# Fitting a minibinder to a Spy/CpxP chaperone

How does a small protein grip a surface where oily, flexible methionines lie among charged arginines, partly on helices and partly on loops? It has to cover the nonpolar patches without stranding the polar groups beside them. That is the problem posed by our target, a Spy/CpxP family protein refolding chaperone from Rivihabitans pingtungensis.

Target sequence: MGHHAMMDPAKVDARLDKLKTDLKLTSAQQGAWQRYAGFVREQAKQHREQFDKMREQTPPAHAPERLERMSEHMQLRMKSLEAMKEETRRFYDGLSESQKATFDQAMPQPRQGKRG

Our first baseline, an 80-residue helical binder: SLKEQLRKLLKFLKLFLAYNDDVEDMKAMFRYFLRTIKAAFPDDPKLQEIIDDTFEDLDSATSPDEVFEIFMKFERRVNQ

Structure prediction before any mutation:
């Protein structure tokens, strides 16, 4: 297998299963969970497929076009991040305070530089 | 310009790495970025050296925090 999977589905599933267990969701929260977890899985699948497509495409012949294709790929990943932020907020807002604390521990904060 | 495009890509990559906790996804995107800029700036030997050093650092990285710190080192060197 020469391909390098970027978002391993088994790792995504394991993280989601652990989070679900740790949150101790009520029956009223199960629908929101299924929407959130389904979104996370779909984003991981799309990222892997996008990476595979880019690896298979012939690189543009000239430097400005190579940088532009990279920029387009990064813009797609930024749109994915924004959508993840919205879906995460929607799920998070329906959690109790103790569930929010559990979620925060499972989802690391954005990294900052050592100086910053 | 190519340098302006590079600065935009650095900004995007920093955000991507800051919010990602999948080390293989992070390494793959960072390597793709490095290959792209290595090809785009063939006449900048200082940048070529920084890129090559960064590839070596990434080969041994095993955690998201390590990958992010490698990026911060790369960014500092490029901005010097």
């Amino acid at each position: 297998m020469g391909h390098h999977a970027m978002m391993d589905p088994a790792k995504v599933d394991a993280r989601l299963d652990k989070l679900k267990t740790d949150l101790k969701l009520t029956s009223a929260q199960q629908g929101a969970w299924q929407r959130y977890a389904g979104f996370v899985r779909e984003q991981a699948k799309q990222h892997r497929e996008q990476f595979d497509k880019m690896r298979e495409q012939t690189p543009p012949a000239h430097a400005p076009e190579r940088l532009e294709r990279m920029s387009e790929h990064m813009q797609l990943r930024m749109k994915s991040l924004e959508a993840m932020k919205e879906e995460t907020r929607r799920f998070y807002d329906g959690l109790s305070e103790s569930q929010k604390a559990t979620f925060d521990q499972a989802m690391p904060q954005p990294r900052q530089g050592k100086r910053g | 310009s190519l340098k302006e495009q590079l600065r935009k890509l650095l900004k995007f990559l920093k955000l991507f790495l800051a919010y990602n906790d999948d080390v293989e996804d992070m390494k793959a995107m960072f390597r793709y970025f490095l290959r792209t800029i290595k090809a785009a700036f063939p006449d900048d030997p200082k940048l070529q050296e920084i890129i090559d050093d960064t590839f070596e650092d990434l080969d041994s990285a095993t955690s998201p925090d390590e990958v992010f710190e490698i990026f911060m080192k790369f960014e500092r060197r490029v901005n010097q």

All structures and binding effects here are computed, with nothing measured. Each round is compared with the baseline, the best design so far.

## 1. D22->E

If D22->E is introduced into the binder, predicted binding stays about the same. The loop aspartate hardly reaches the target, while the longer glutamate meets target D8 and forms a salt bridge with K11. Helix 1 loses contacts meanwhile, perhaps offsetting the gain. We keep aspartate.

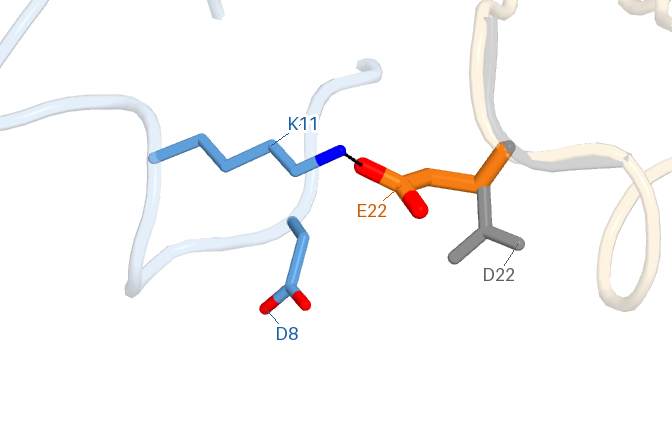
D22->E near target D8 and K11, with the old binder laid onto the new pose, the old side chain gray, the new one orange and target residues blue. Only one of the repeated predictions is pictured each time, with dashes for its possible hydrogen bonds; the discussion ignores those that don't recur across predictions.

## 2. F12->G

Within the binder, F12->G leaves predicted affinity essentially unaltered. The helix 1 phenylalanine rests on target M74 and Q75, whereas glycine only grazes M74. That ring seems dispensable, but removing it brings no advantage, so it stays.

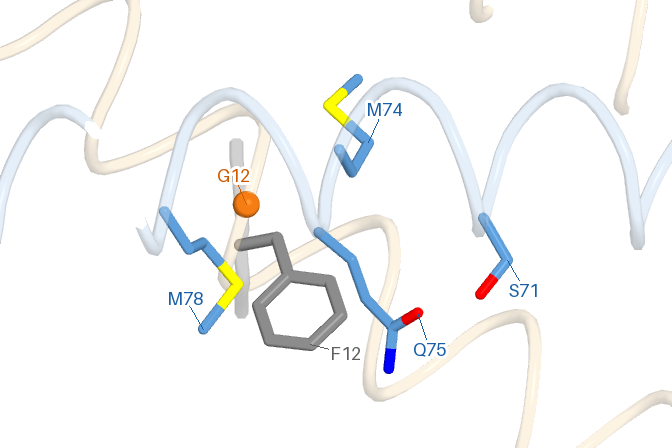
F12->G beside target M74, Q75 and M78.

## 3. Y19->H

With Y19->H, the binder likely ranks above the baseline. At the end of helix 1, histidine keeps tyrosine's contact with target P110 but gives up L81. Binder F16 and N20 now reach target A5, N20 through a backbone hydrogen bond, so the smaller ring may let the target's N-terminal segment settle closer. This becomes the baseline.

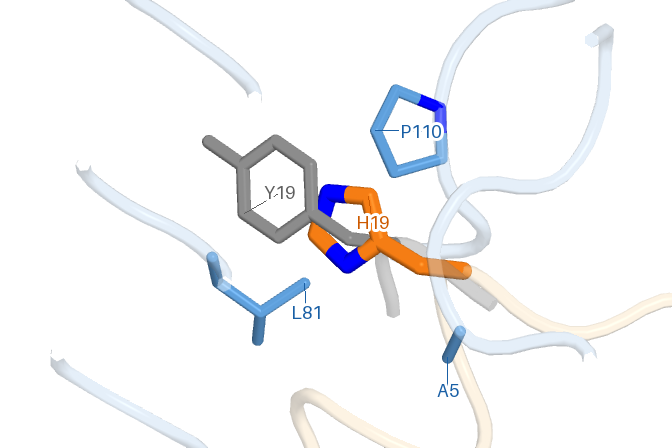
Y19->H with target A5, L81 and P110.

## 4. L2->Y/Q5->W/D25->V/M29->Y

If we introduce L2->Y/Q5->W/D25->V/M29->Y, binding is predicted to weaken sharply. Binder W5 and Y29 both gain hydrogen bonds, but Y2 abandons leucine's patch on target A63, P64 and L67. Valine also forfeits aspartate's salt bridge to target R48 and hydrogen bond to the M7 backbone. We cannot apportion the blame, and the set is dropped.

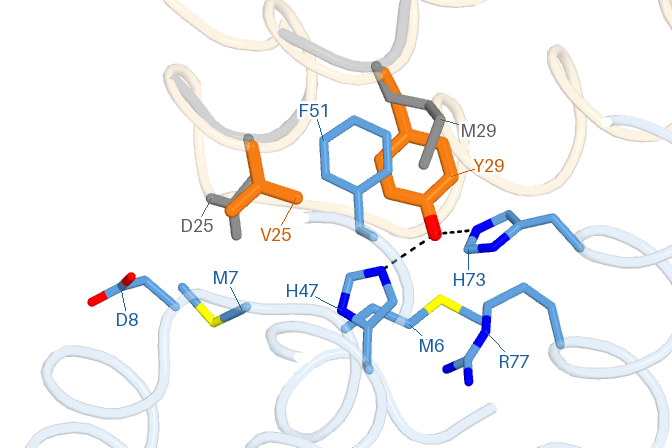
M29->Y and D25->V among target M7, D8, H47, F51 and H73.

## 5. D21->S/I37->R/D65->L/M72->R

The combination D21->S/I37->R/D65->L/M72->R greatly decreases predicted affinity, and the pose shifts. Binder D21, in a loop, and D65, on helix 4, both had salt bridges to target R111, and D21 another to R15. These vanish, while the new R72 brings positive charge near R111 and R37 finds no stable partner. Electrostatics is a plausible cause, and we keep none of these replacements.

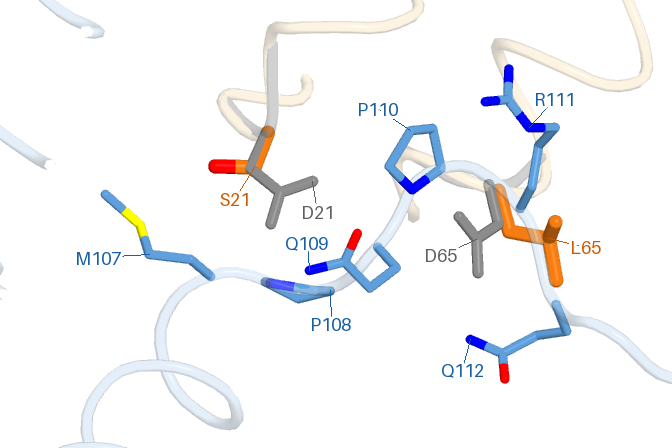
D21->S and D65->L near target P108 and R111, with the old binder laid onto the new pose.

## 6. M29->Y

With M29->Y alone, the binder is expected to outrank the baseline. On helix 2, methionine touched only target F51. Tyrosine also reaches M7 and M74 and hydrogen-bonds to H47 and H73, as a ring tipped with a hydroxyl seems well suited to do in this mixed pocket. We carry it forward. The loss in round 4 therefore points to its companions there.

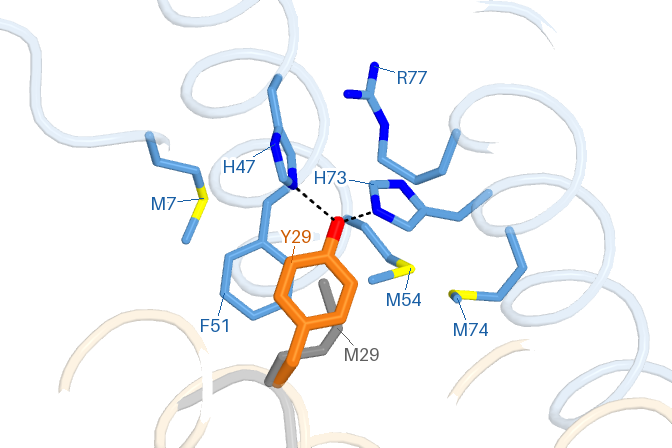
M29->Y among target M7, H47, F51, H73 and M74.

## 7. A18->F/N20->Q/F33->Y/E69->Q

If A18->F/N20->Q/F33->Y/E69->Q goes in, modelled binding weakens. Binder Y33 gains a hydrogen bond to target H73, and F18 still holds R111. However, Q20 loses asparagine's bond to the target A5 backbone, Q69 leaves K114, and binder D21 loses its salt bridge to R111. The loops may be held less well, though no replacement is isolated. The baseline stands.

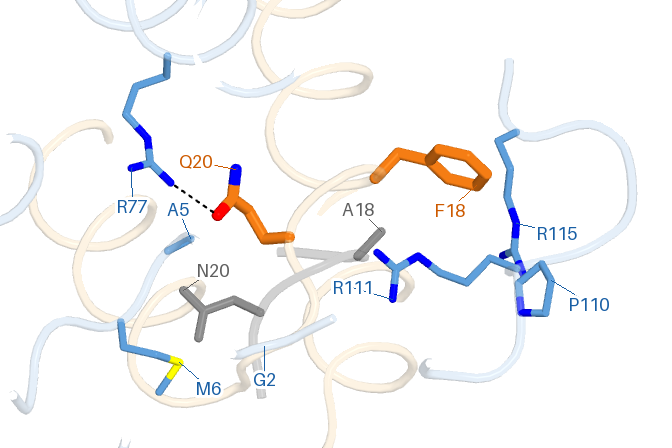
N20->Q and A18->F near target A5, P110 and R111.

## 8. Q5->T

Within the binder, Q5->T decreases predicted affinity. Both helix 1 residues touch target L67, but only glutamine hydrogen-bonds to the backbone of target P64. Threonine is probably too short to span that gap, so glutamine stays in this round.

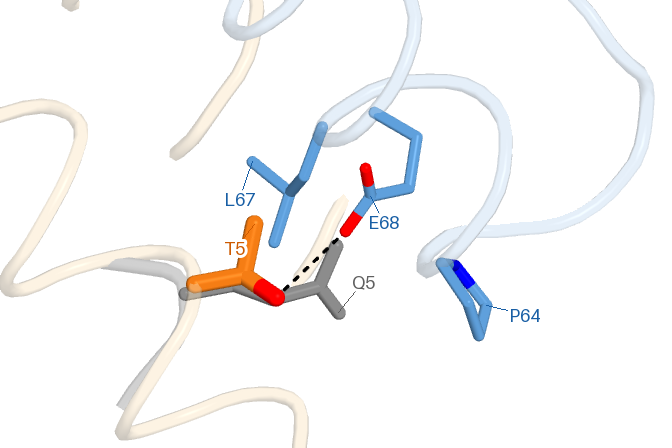
Q5->T beside target P64 and L67.

## 9. T36->L

With T36->L, the binder likely falls below the baseline. The helix 2 threonine lies against target R66, while leucine meets P59 instead. Neighboring binder residues gain hydrogen bonds, so the contacts do not readily explain the decline. We retain threonine.

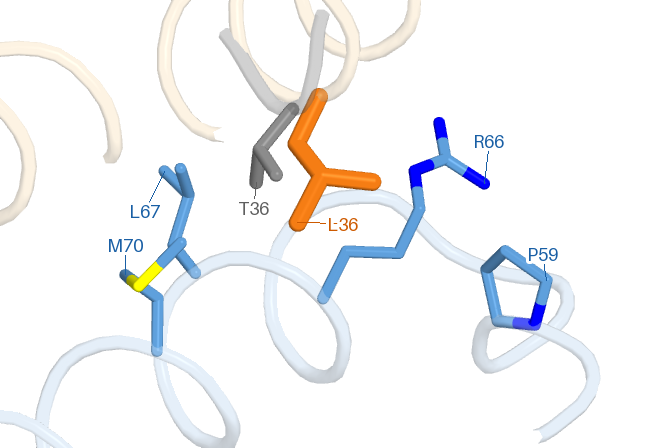
T36->L near target P59 and R66.

## 10. Q5->T/F12->M/F16->Y/A39->G

If we introduce Q5->T/F12->M/F16->Y/A39->G, binding is predicted to improve. Binder M12 covers target M74, Q75 and M78, as phenylalanine did. Y16 trades target M74 for A5 and hydrogen-bonds to H47, a bond that binder Y29 relinquishes. G39 nearly lets go of target R66, and T5 again lacks glutamine's hydrogen bond.

The new hydroxyl is a tempting explanation, but the credit belongs to the group. All four enter the baseline, including the threonine that was unfavorable alone.

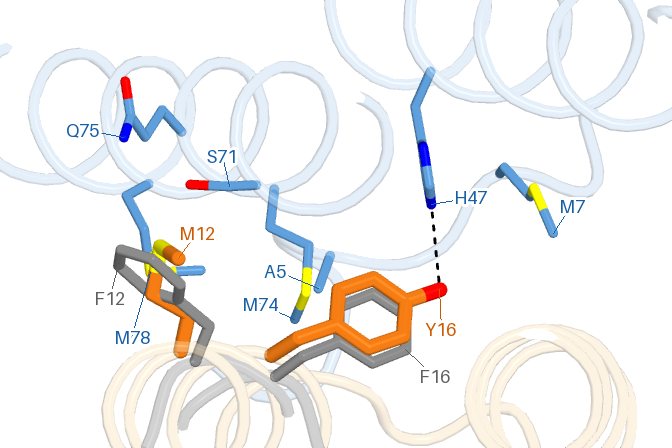
F12->M and F16->Y with target A5, H47, M74, Q75 and M78.

## 11. D25->Y

The D25->Y replacement makes little difference to predicted affinity. On helix 2, aspartate hydrogen-bonds to the target M7 backbone. Tyrosine bonds to D8 instead and spreads across M6, M7, H47, R48 and F51. Some helix 1 contacts slip, so the broader footprint may be only a trade. Aspartate remains.

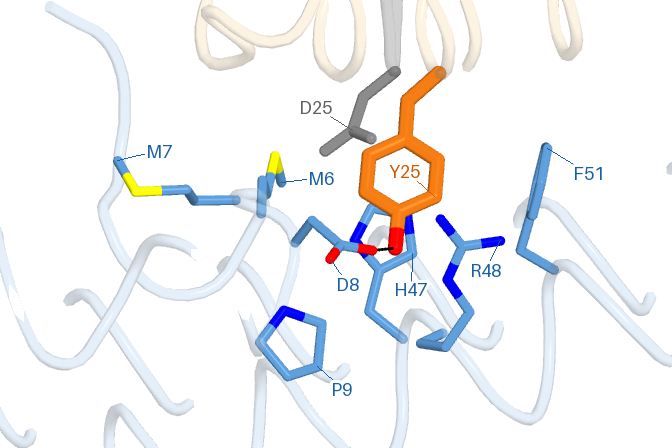
D25->Y among target M6, M7, D8, H47, R48 and F51.

## 12. A28->F

With A28->F, the binder likely ranks far below the baseline. The helix 2 alanine already touches target F51, and phenylalanine adds R55, while binder L2, L9 and Y16 each lose a contact. Crowding is possible, but those same losses were tolerated in round 11, so they cannot by themselves explain this drop. We keep alanine.

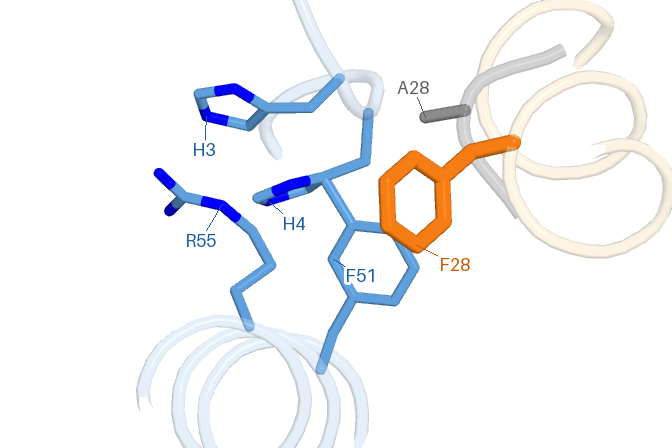
A28->F beside target F51 and R55.

## 13. F33->R

If F33->R is introduced, predicted binding weakens drastically, and no reliable bound arrangement emerges. The helix 2 phenylalanine lies on target M70 and M74. Pressing a charge against those nonpolar side chains is presumably costly, and phenylalanine stays.

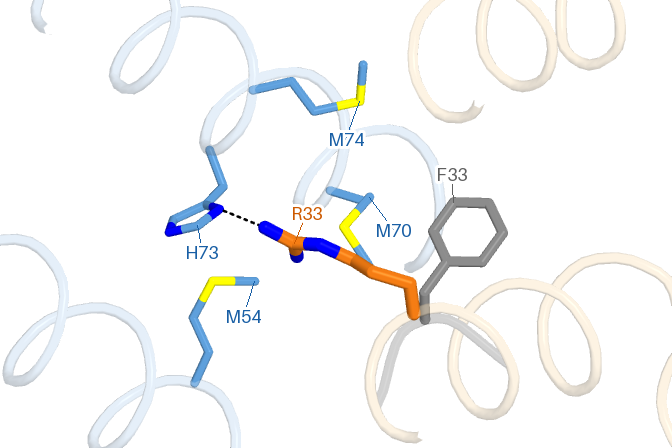
F33->R with target M70, H73 and M74.

## 14. Y32->F

Within the binder, Y32->F does not appreciably alter computed affinity. Either helix 2 ring lies against target F51, M54, R55 and M70, but phenylalanine lacks the hydrogen bonds to R69 and the M54 backbone. The ring appears to matter more than its hydroxyl. The baseline is unchanged.

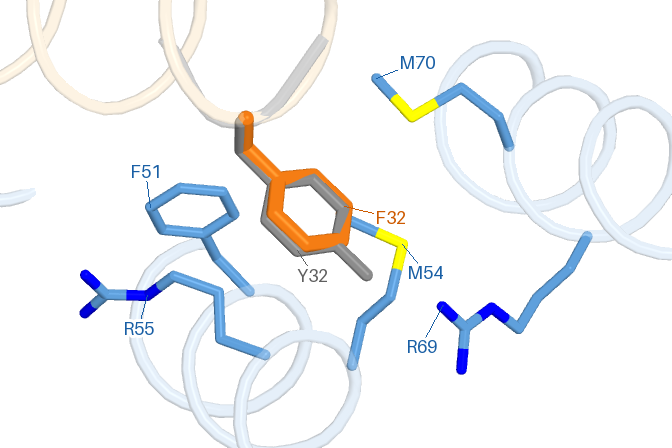
Y32->F among target F51, M54, R55, R69 and M70.

## 15. A18->Y

With A18->Y, the binder is expected to trail the baseline. Late in helix 1, alanine pairs its backbone with that of target R111. Tyrosine touches P110 and R111, but that hydrogen bond disappears, as does the one from binder L17. It may disturb the loop's alignment, although phenylalanine kept a backbone bond in round 7. Alanine stays.

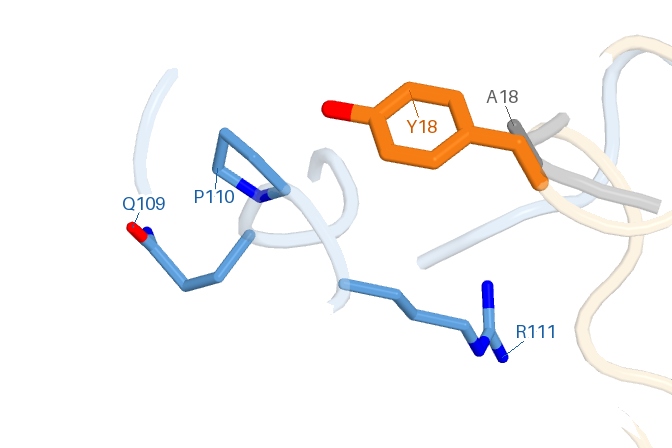
A18->Y beside target P110 and R111.

## 16. N20->K/E24->R/Y29->N/P64->A

If we introduce N20->K/E24->R/Y29->N/P64->A, predicted binding weakens greatly. Binder K20 loses target A5 and M6. N29 keeps F51 and the hydrogen bond to H73 but no longer covers H47 or M74. Binder positions 24 and 64 hardly meet the target either way. The lost contacts are plausible causes, though not separable, and we discard the set.

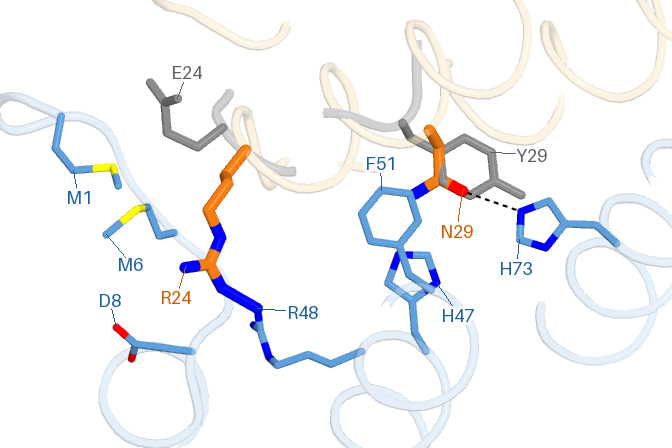
Y29->N and E24->R near target D8, H47, F51 and H73.

## What this target wants

The best design comes from round 10 and carries Q5->T/F12->M/F16->Y/Y19->H/M29->Y/A39->G. It is predicted to bind far better than the start, with a confidently modelled interface.

Final sequence: SLKETLRKLLKMLKLYLAHNDDVEDMKAYFRYFLRTIKGAFPDDPKLQEIIDDTFEDLDSATSPDEVFEIFMKFERRVNQ

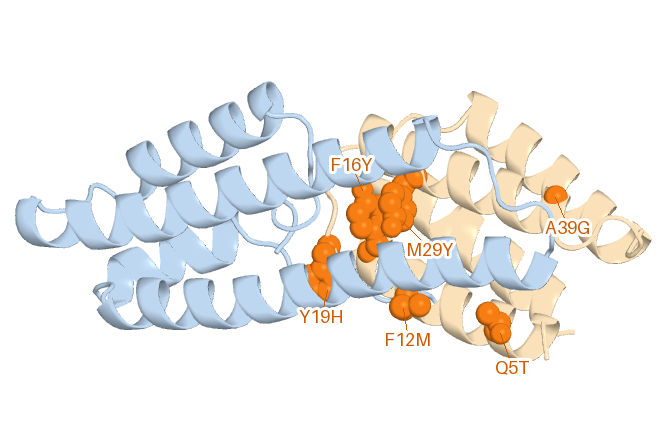
The final complex, with the target pale blue, the binder pale orange and side chains that differ from the start as orange spheres.

The predictions favor a nonpolar face along the target's helices. Binder L2, L9, M12, L13, L15 and F33 cover the strip from target A63 to M78, and an aromatic ring at 32 rests on F51 and M54. Tyrosine at 29 suits the pocket by target H47 and H73, joined by binder Y16, whose separate contribution is untested.

Toward the target's loops, they favor histidine at binder 19, asparagine at 20 for the A5 backbone, and acids at 21 and 65 for R111, although the evidence for the last three comes from grouped replacements.

They disfavor arginine at binder 33, large rings in place of A18 or A28, and leucine at 36. Extra contacts alone do not promise better predicted binding here, so judge each replacement by what it displaces as well as what it touches.